# Tuning a minibinder against Cmr5

The target is the CRISPR type III-B/RAMP module-associated protein Cmr5 from a Clostridiales bacterium, possibly one domain of it: MTAGEAGTKKRRLTRTQRRAETAWSKVLAVRDRGRRGEPADYKVLAKRFPALLHGSGLCQAVAFVQKKAQDKAVFRTYLEDLAAVMGLDDRAALEEKSRRAPLGSYLRLSREALEAATWLCRYSEALLPDDSAGSGGGDGP

The starting binder has 83 residues: SVTYENDKYTVKIEPIEKDGKKFIRAIAVFDKDVEDIDFYAQEVLSKALNYASQLGYKVGSNLSFDIEETESGIIYRVDIEVQ

Here is the predicted structure of the unmutated complex.
Amino acid sequence: MTAGEAGTKKRRLTRTQRRAETAWSKVLAVRDRGRRGEPADYKVLAKRFPALLHGSGLCQAVAFVQKKAQDKAVFRTYLEDLAAVMGLDDRAALEEKSRRAPLGSYLRLSREALEAATWLCRYSEALLPDDSAGSGGGDGP
Amino acid sequence: SVTYENDKYTVKIEPIEKDGKKFIRAIAVFDKDVEDIDFYAQEVLSKALNYASQLGYKVGSNLSFDIEETESGIIYRVDIEVQ
Repeated sequence: MTAGEAGTKKRRLTRTQRRAETAWSKVLAVRDRGRRGEPADYKVLAKRFPALLHGSGLCQAVAFVQKKAQDKAVFRTYLEDLAAVMGLDDRAALEEKSRRAPLGSYLRLSREALEAATWLCRYSEALLPDDSAGSGGGDGP
Repeated sequence: SVTYENDKYTVKIEPIEKDGKKFIRAIAVFDKDVEDIDFYAQEVLSKALNYASQLGYKVGSNLSFDIEETESGIIYRVDIEVQ
């Protein structure tokens, strides 16, 4: 069993692979199981969230999405997926840590959130539709 | 196929076929001391997805990653199923 340098390096590379695979799985689920309009809404949020982090910080970005999630479940799904890609237990853990983490932990958490959000953004761009027309197009077979 | 090179990595992206399915494969080599491996891995993925789109493919359900350190650098491979 290896330790020290090899263990630290392998742990970093394994984390990158796990994040990529988790983000793929989550966005694929949105594509395949999302209700009408939800994949497009998810895509819009996933593309916007990295900029929300940069402009407002993690706590405010999460709070913004929490407010929208009261009305649409897909935004709750986004926070759940973000937490999962970050390796947190669940959405509640992300929400709590974004409010309560000490400064050093908060900065690390914010960096990890940005990395996770960027995976979700990249996959959302590739897998999800841009917009579903509510009139006409949505009524098609 | 297409190749991209900059001061952080070199990547080759090409269509492949395995098990009767089509994939876009990207193989990138990063320096051993790359600071932001996650960021550059995401860039490589984005280039592979753009290549798939430029060829007119739809992205399928299967994805395969492998990332490991070697004597010459960190090697990152991603296979994206396409249709």

The site is largely helical. Binder helix 1 lies against target W119, Y123 and A126, with the target's charged R19, E115 and R122 nearby. Binder strand 4 runs along target L13, Q17 and W24, and loops reach target K9 and R31.

Every complex here is a computed model, and every outcome is a prediction drawn from such models rather than a measurement. Each step edits the template, the best binder so far, and is compared with it.

## 1. E68L/I74D

Binder E68, on strand 4, only grazes target L13, while I74, on strand 5, rests against target K9 and L13. Due to E68L/I74D, the predicted interaction is undermined, and the template stays.

The variant has no reliable pose. Aspartate may be a poor neighbour for the nonpolar target L13, but the two edits cannot be separated.

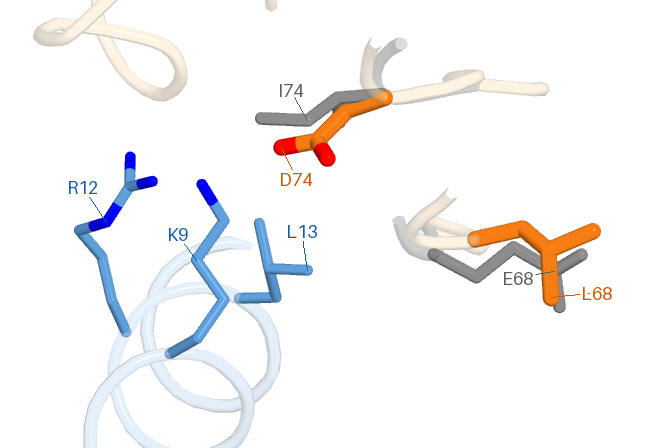
E68L/I74D laid onto the template's pose near target K9, R12 and L13, with old side chains gray, new ones orange and target residues blue. Throughout, dashed lines are the polar contacts of just the one model drawn; only those that persist from model to model count as bonds in the text.

## 2. S46K/S61L

Binder S46, in helix 1, brushes target R122, and loop residue S61 makes a backbone hydrogen bond to target W24. S46K/S61L is predicted to leave the binder holding the target far less tightly, so both edits are dropped.

No dependable complex emerges. Lysine may repel target R122, or leucine may crowd the loop against the target.

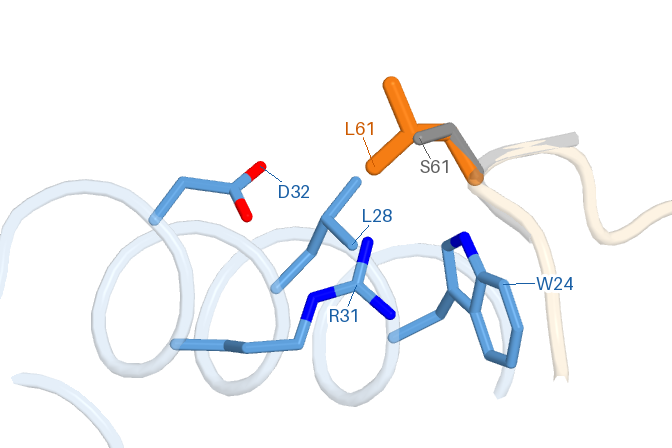
S61L laid onto the template's pose near target W24, L28, R31 and D32.

## 3. Q42K

Binder Q42, in helix 1, hydrogen-bonds to the backbone of target E115 and lies against target T118 and W119. Basically, Q42K pushes predicted binding sharply downward, and it is discarded.

The new contacts are uncertain, but this edit acts alone. A long, positive side chain probably sits badly beside target R122.

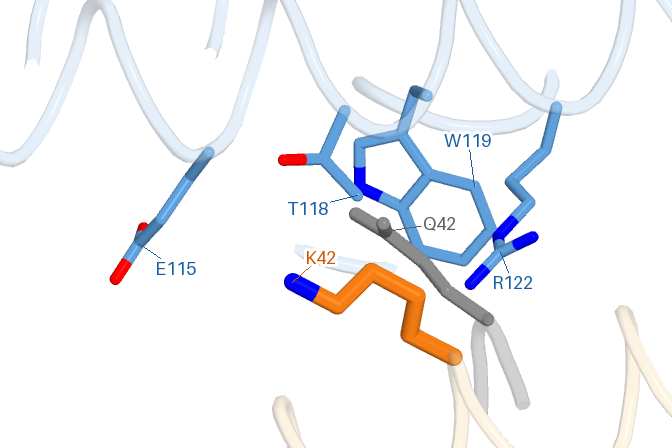
Q42K with target E115, T118, W119 and R122.

## 4. F65Y

Binder F65, on strand 4, touches target Q17 and A20 and makes a backbone hydrogen bond to that glutamine. Due to F65Y, the modelled interaction is undermined, and the template stands.

The binder cannot be placed with confidence. Tyrosine adds only a hydroxyl, which suggests that this spot has little tolerance for extra length or polarity.

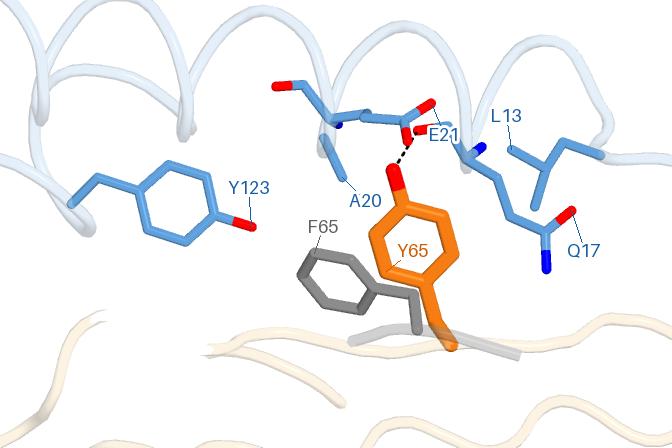
F65Y with target L13, Q17, A20, E21 and Y123.

## 5. A41E/F65L

Binder A41, in helix 1, sits against target W119, and F65 against target Q17 and A20. A41E/F65L is expected to leave the binder attached less tightly, so the pair is set aside.

There is no trustworthy pose to inspect. Pressing a charged glutamate against tryptophan could be costly, although this step alone cannot assign blame.

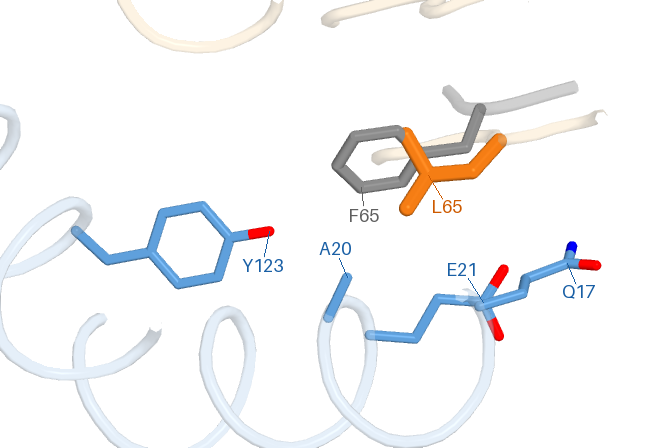
F65L with target Q17, A20, E21 and Y123.

## 6. L49M

Binder L49, in helix 1, contacts target A126. L49M pushes computed binding downward, and the template is unchanged.

The variant's placement is unresolved. Both residues are nonpolar, so shape may matter: flexible methionine could fit this surface less snugly than a stiffer side chain.

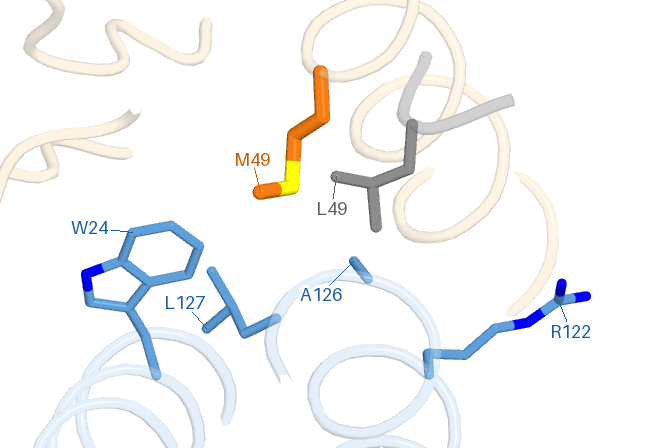
L49M with target W24, R122, A126 and L127.

## 7. G60K/L63M

Binder loop residue G60 skims target W24, L28, R31 and L127, while L63, on strand 4, leans on target W24. With G60K/L63M, the predicted interaction is essentially undisturbed, and neither edit is kept.

K60 makes only glancing contact. M63 keeps target W24 and adds target E21, and binder I80 now meets the tryptophan too. Methionine seems to do leucine's job, with no evident benefit from the added contacts.

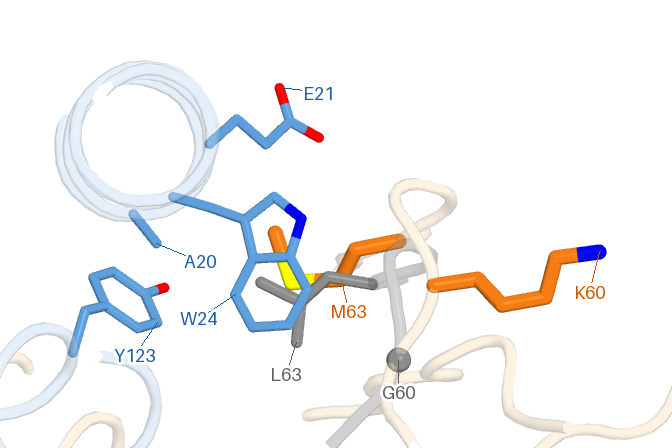
G60K/L63M with target A20, E21, W24 and Y123.

## 8. Q42K/E69R

Binder Q42 contacts target E115, T118 and W119, and E69, on strand 4, forms a salt bridge with target K9. In the model, Q42K/E69R leaves the binder gripping far less tightly, and the pair is rejected.

No convincing pose results. Q42K was already very damaging alone, so the cost of E69R is unknown, though arginine could repel target K9.

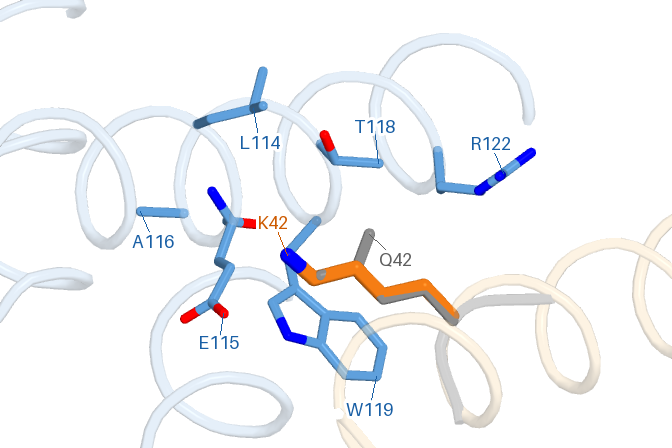
Q42K laid onto the template's pose near target E115, T118, W119 and R122.

## 9. D38R/F65Y

Binder D38, in helix 1, forms a salt bridge with target R19, touches and hydrogen-bonds to target W119, and lies near the like-charged target E115. Binder F65 meets target Q17 and A20. Basically, D38R/F65Y pushes predicted binding steeply downward, and the template stays.

The variant's contacts cannot be read reliably. The drop exceeds that of F65Y alone, suggesting that arginine adds harm, perhaps through its bulk or by repelling target R19.

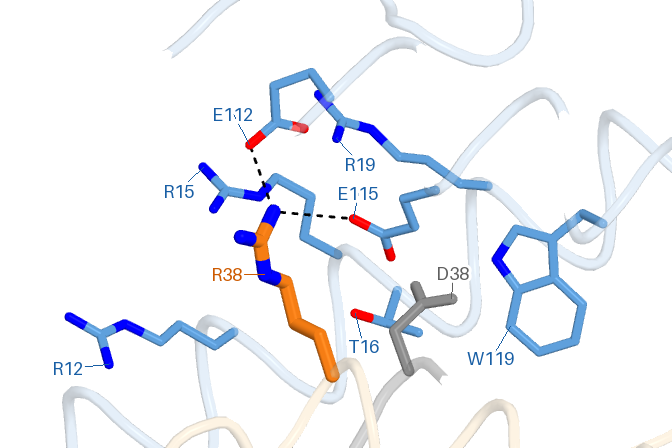
D38R with target R12, R15, T16, R19, E115 and W119.

## 10. F65L

Binder F65, against target Q17 and A20, now becomes leucine with no accompanying edit. Due to F65L, the predicted interaction is greatly reinforced, and this variant becomes the template.

L65 keeps both contacts and the backbone hydrogen bond, and also reaches target E21. A smaller, branched side chain probably lets the strand settle against the target helix better than either aromatic ring does. The result also points to A41E as the liability in step 5.

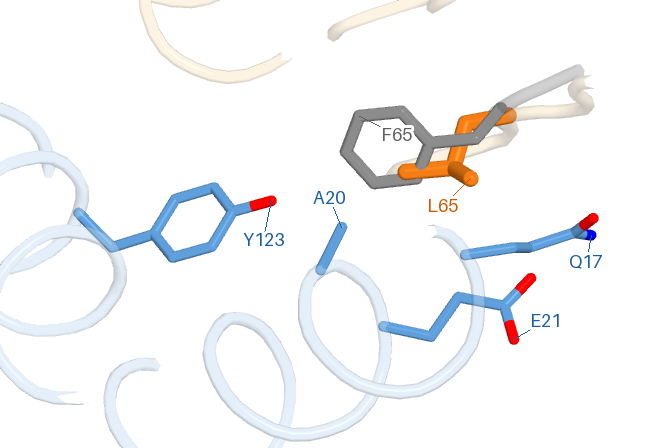
F65L with target Q17, A20, E21 and Y123.

## 11. L49F/N62G

Binder L49 rests on target A126, and N62, on strand 4, scarcely reaches target W24. L49F/N62G is predicted to leave the binder holding on more tightly, and both edits join the template.

F49 spans target W24, Y123 and A126, while G62 remains marginal. Binder D38 shifts its packing from target E115 to T16, binder I37 loses its packing against target L13, and binder L65 against target A20. A rigid ring meeting the target's aromatic residues plausibly supplies what methionine could not, but N62G may contribute as well.

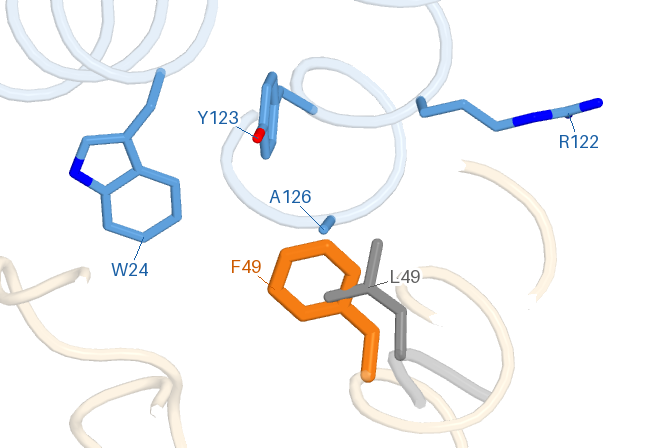
L49F with target W24, R122, Y123 and A126.

## 12. I37L/Y76M

Binder I37, in helix 1, now only grazes target R12, L13 and T16, and Y76, on strand 5, brushes target W119. I37L/Y76M pushes computed binding upward, and both edits are carried forward.

L37 settles against target T16, whereas M76 has no lasting target contact. Binder I67 gains packing against target T16 and a backbone hydrogen bond to target Q17. The pair may help helix and strand seat together, though neither edit is tested alone.

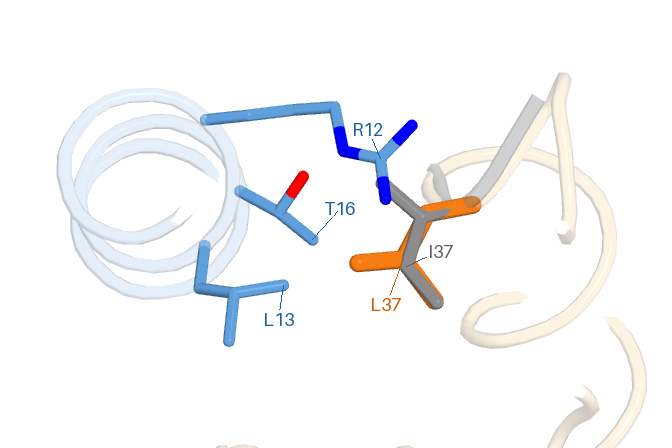
I37L with target R12, L13 and T16.

## 13. L45M/I67L

Binder L45, in helix 1, lies on target W119 and Y123, and I67, on strand 4, covers target L13, T16 and Q17. With L45M/I67L, the modelled interaction is about the same, and the template is retained.

Both replacements keep those partners. Binder K32 gains a backbone hydrogen bond to target R12, while binder D38 loses packing against target W119 and binder Q42 its hydrogen bond to target T118. These similar nonpolar side chains appear to make an even trade.

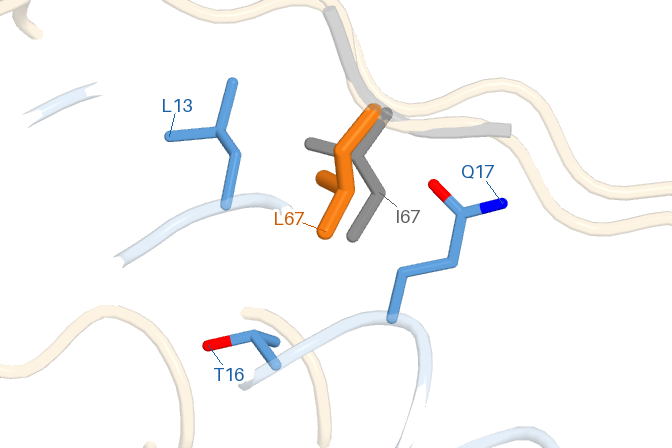
I67L with target L13, T16 and Q17.

## 14. I67L

Binder I67, which touches target L13, T16 and Q17, is now edited alone. I67L is expected to leave the binder attached about as tightly, and it is not adopted.

L67 preserves that packing and the backbone hydrogen bond to target Q17, and binder K32 again bonds to target R12. Either isomer seems to fit, and the contacts lost in step 13 probably trace to L45M.

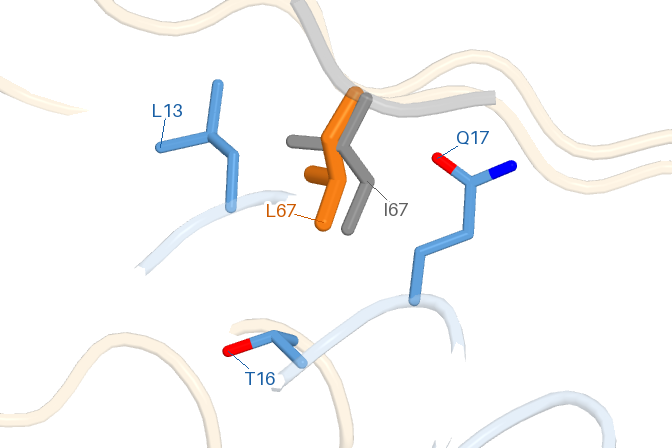
I67L with target L13, T16 and Q17.

## 15. S46T/S53K

In binder helix 1, S46 lightly touches target R122, and S53 has no consistent target partner. Basically, S46T/S53K moves predicted binding neither way, so the template stays.

T46 and K53 remain just as peripheral, which likely explains the indifference, although binder E69 loses its packing against target K9.

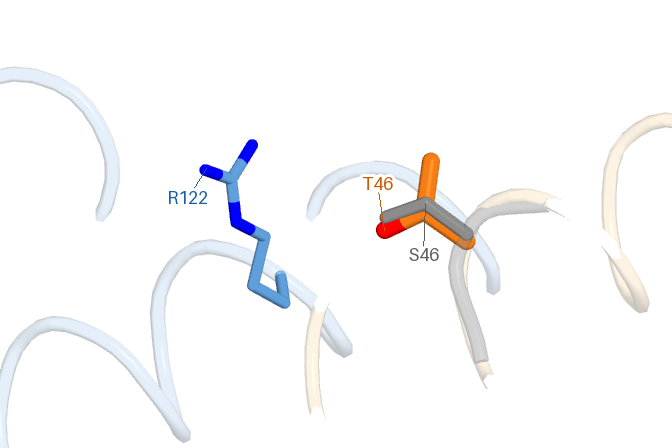
S46T with target R122.

## 16. D38S/Q42S

Binder D38 hydrogen-bonds to target T16 and W119 and pairs with target R19. Binder Q42 hydrogen-bonds to target T118 and also touches target W119 and R122. Under D38S/Q42S, the computed interaction is largely undisturbed, and the serines are not kept.

S38 hydrogen-bonds to target W119 and touches target E115, while S42 rests on the tryptophan. The salt bridge goes, as does binder L37's packing against target T16, but binder positions 36 and 38 no longer hold negative charge close to target E115. That relief may offset the losses. The earlier Q42K penalty thus seems to stem more from adding lysine than from removing glutamine.

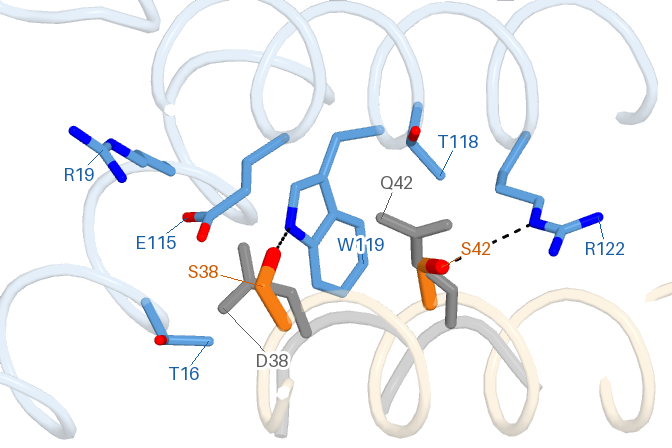
D38S/Q42S with target T16, R19, E115, T118, W119 and R122.

## 17. V34W/E69D

Binder loop residue V34 makes a backbone hydrogen bond to target R12, and E69 pairs with target K9. V34W/E69D is predicted to leave the binder holding roughly as tightly, and the template stands.

D69 keeps the salt bridge, suggesting that a shorter acid suffices, while W34 finds no stable target partner. Binder L37 gains target L13, binder L65 regains target A20, and binder D36 is no longer close to target E115, perhaps balancing the lost hydrogen bond.

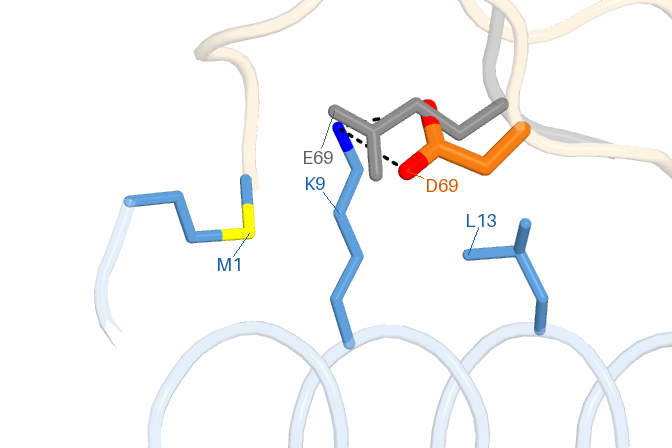
E69D with target M1, K9 and L13.

## 18. D66S/I74T

Binder D66, on strand 4, skims target Q17, and I74 lies against target L13. D66S/I74T gives modelled binding no real push in either direction, and neither edit is retained.

S66 stays marginal, and T74 still meets target L13, probably through its methyl group, which the aspartate of step 1 lacks. As in step 17, binder L37 gains target L13, the loop's bond from position 34 to target R12 disappears, and binder D36 parts from target E115.

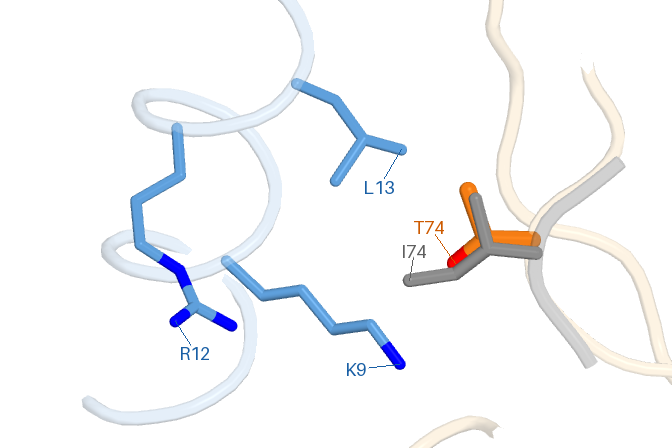
I74T with target K9, R12 and L13.

## The resulting design and what the target favors

The best design is the template from step 12, carrying I37L/L49F/N62G/F65L/Y76M. Its interface is modelled with confidence, and it is predicted to bind far better than the starting binder.

Its sequence is: SVTYENDKYTVKIEPIEKDGKKFIRAIAVFDKDVEDLDFYAQEVLSKAFNYASQLGYKVGSGLSLDIEETESGIIMRVDIEVQ

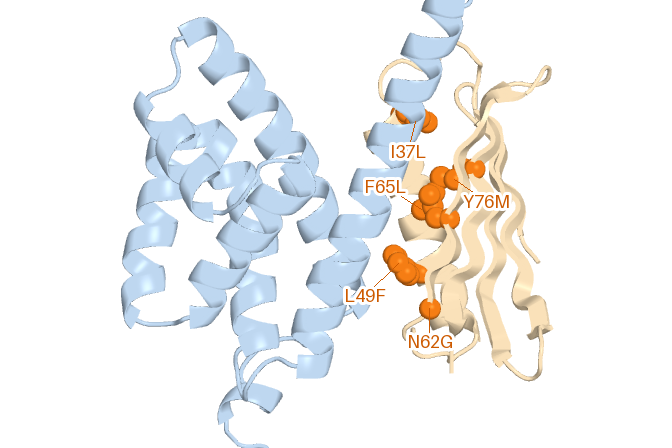
The whole final complex, with the target pale blue, the binder pale orange and side chains that differ from the start as orange spheres.

The predictions favor medium-sized nonpolar side chains along binder strand 4, whose backbone hydrogen-bonds to target Q17. The clearest preference is leucine at 65 over phenylalanine or tyrosine. Position 67 accepts isoleucine or leucine, and 63 appears to accept leucine or methionine against target W24. Nearby, either acid at 69 pairs with target K9, and isoleucine or threonine at 74 covers target L13.

On binder helix 1, they favor a small alanine at 41 and leucine or methionine at 45 against target W119. Phenylalanine at 49, facing target W24 and Y123, and leucine at 37, facing target T16, are also favored, though they share credit with N62G and Y76M respectively. Binder positions 38 and 42 suit aspartate and glutamine, or a pair of serines.

The edits to avoid are Q42K, L49M and F65Y, and probably D38R and A41E, while E68L/I74D and S46K/S61L are disfavored only as pairs. Overall, the predictions favor closely fitted nonpolar packing, with long positive side chains kept away from target R19 and R122.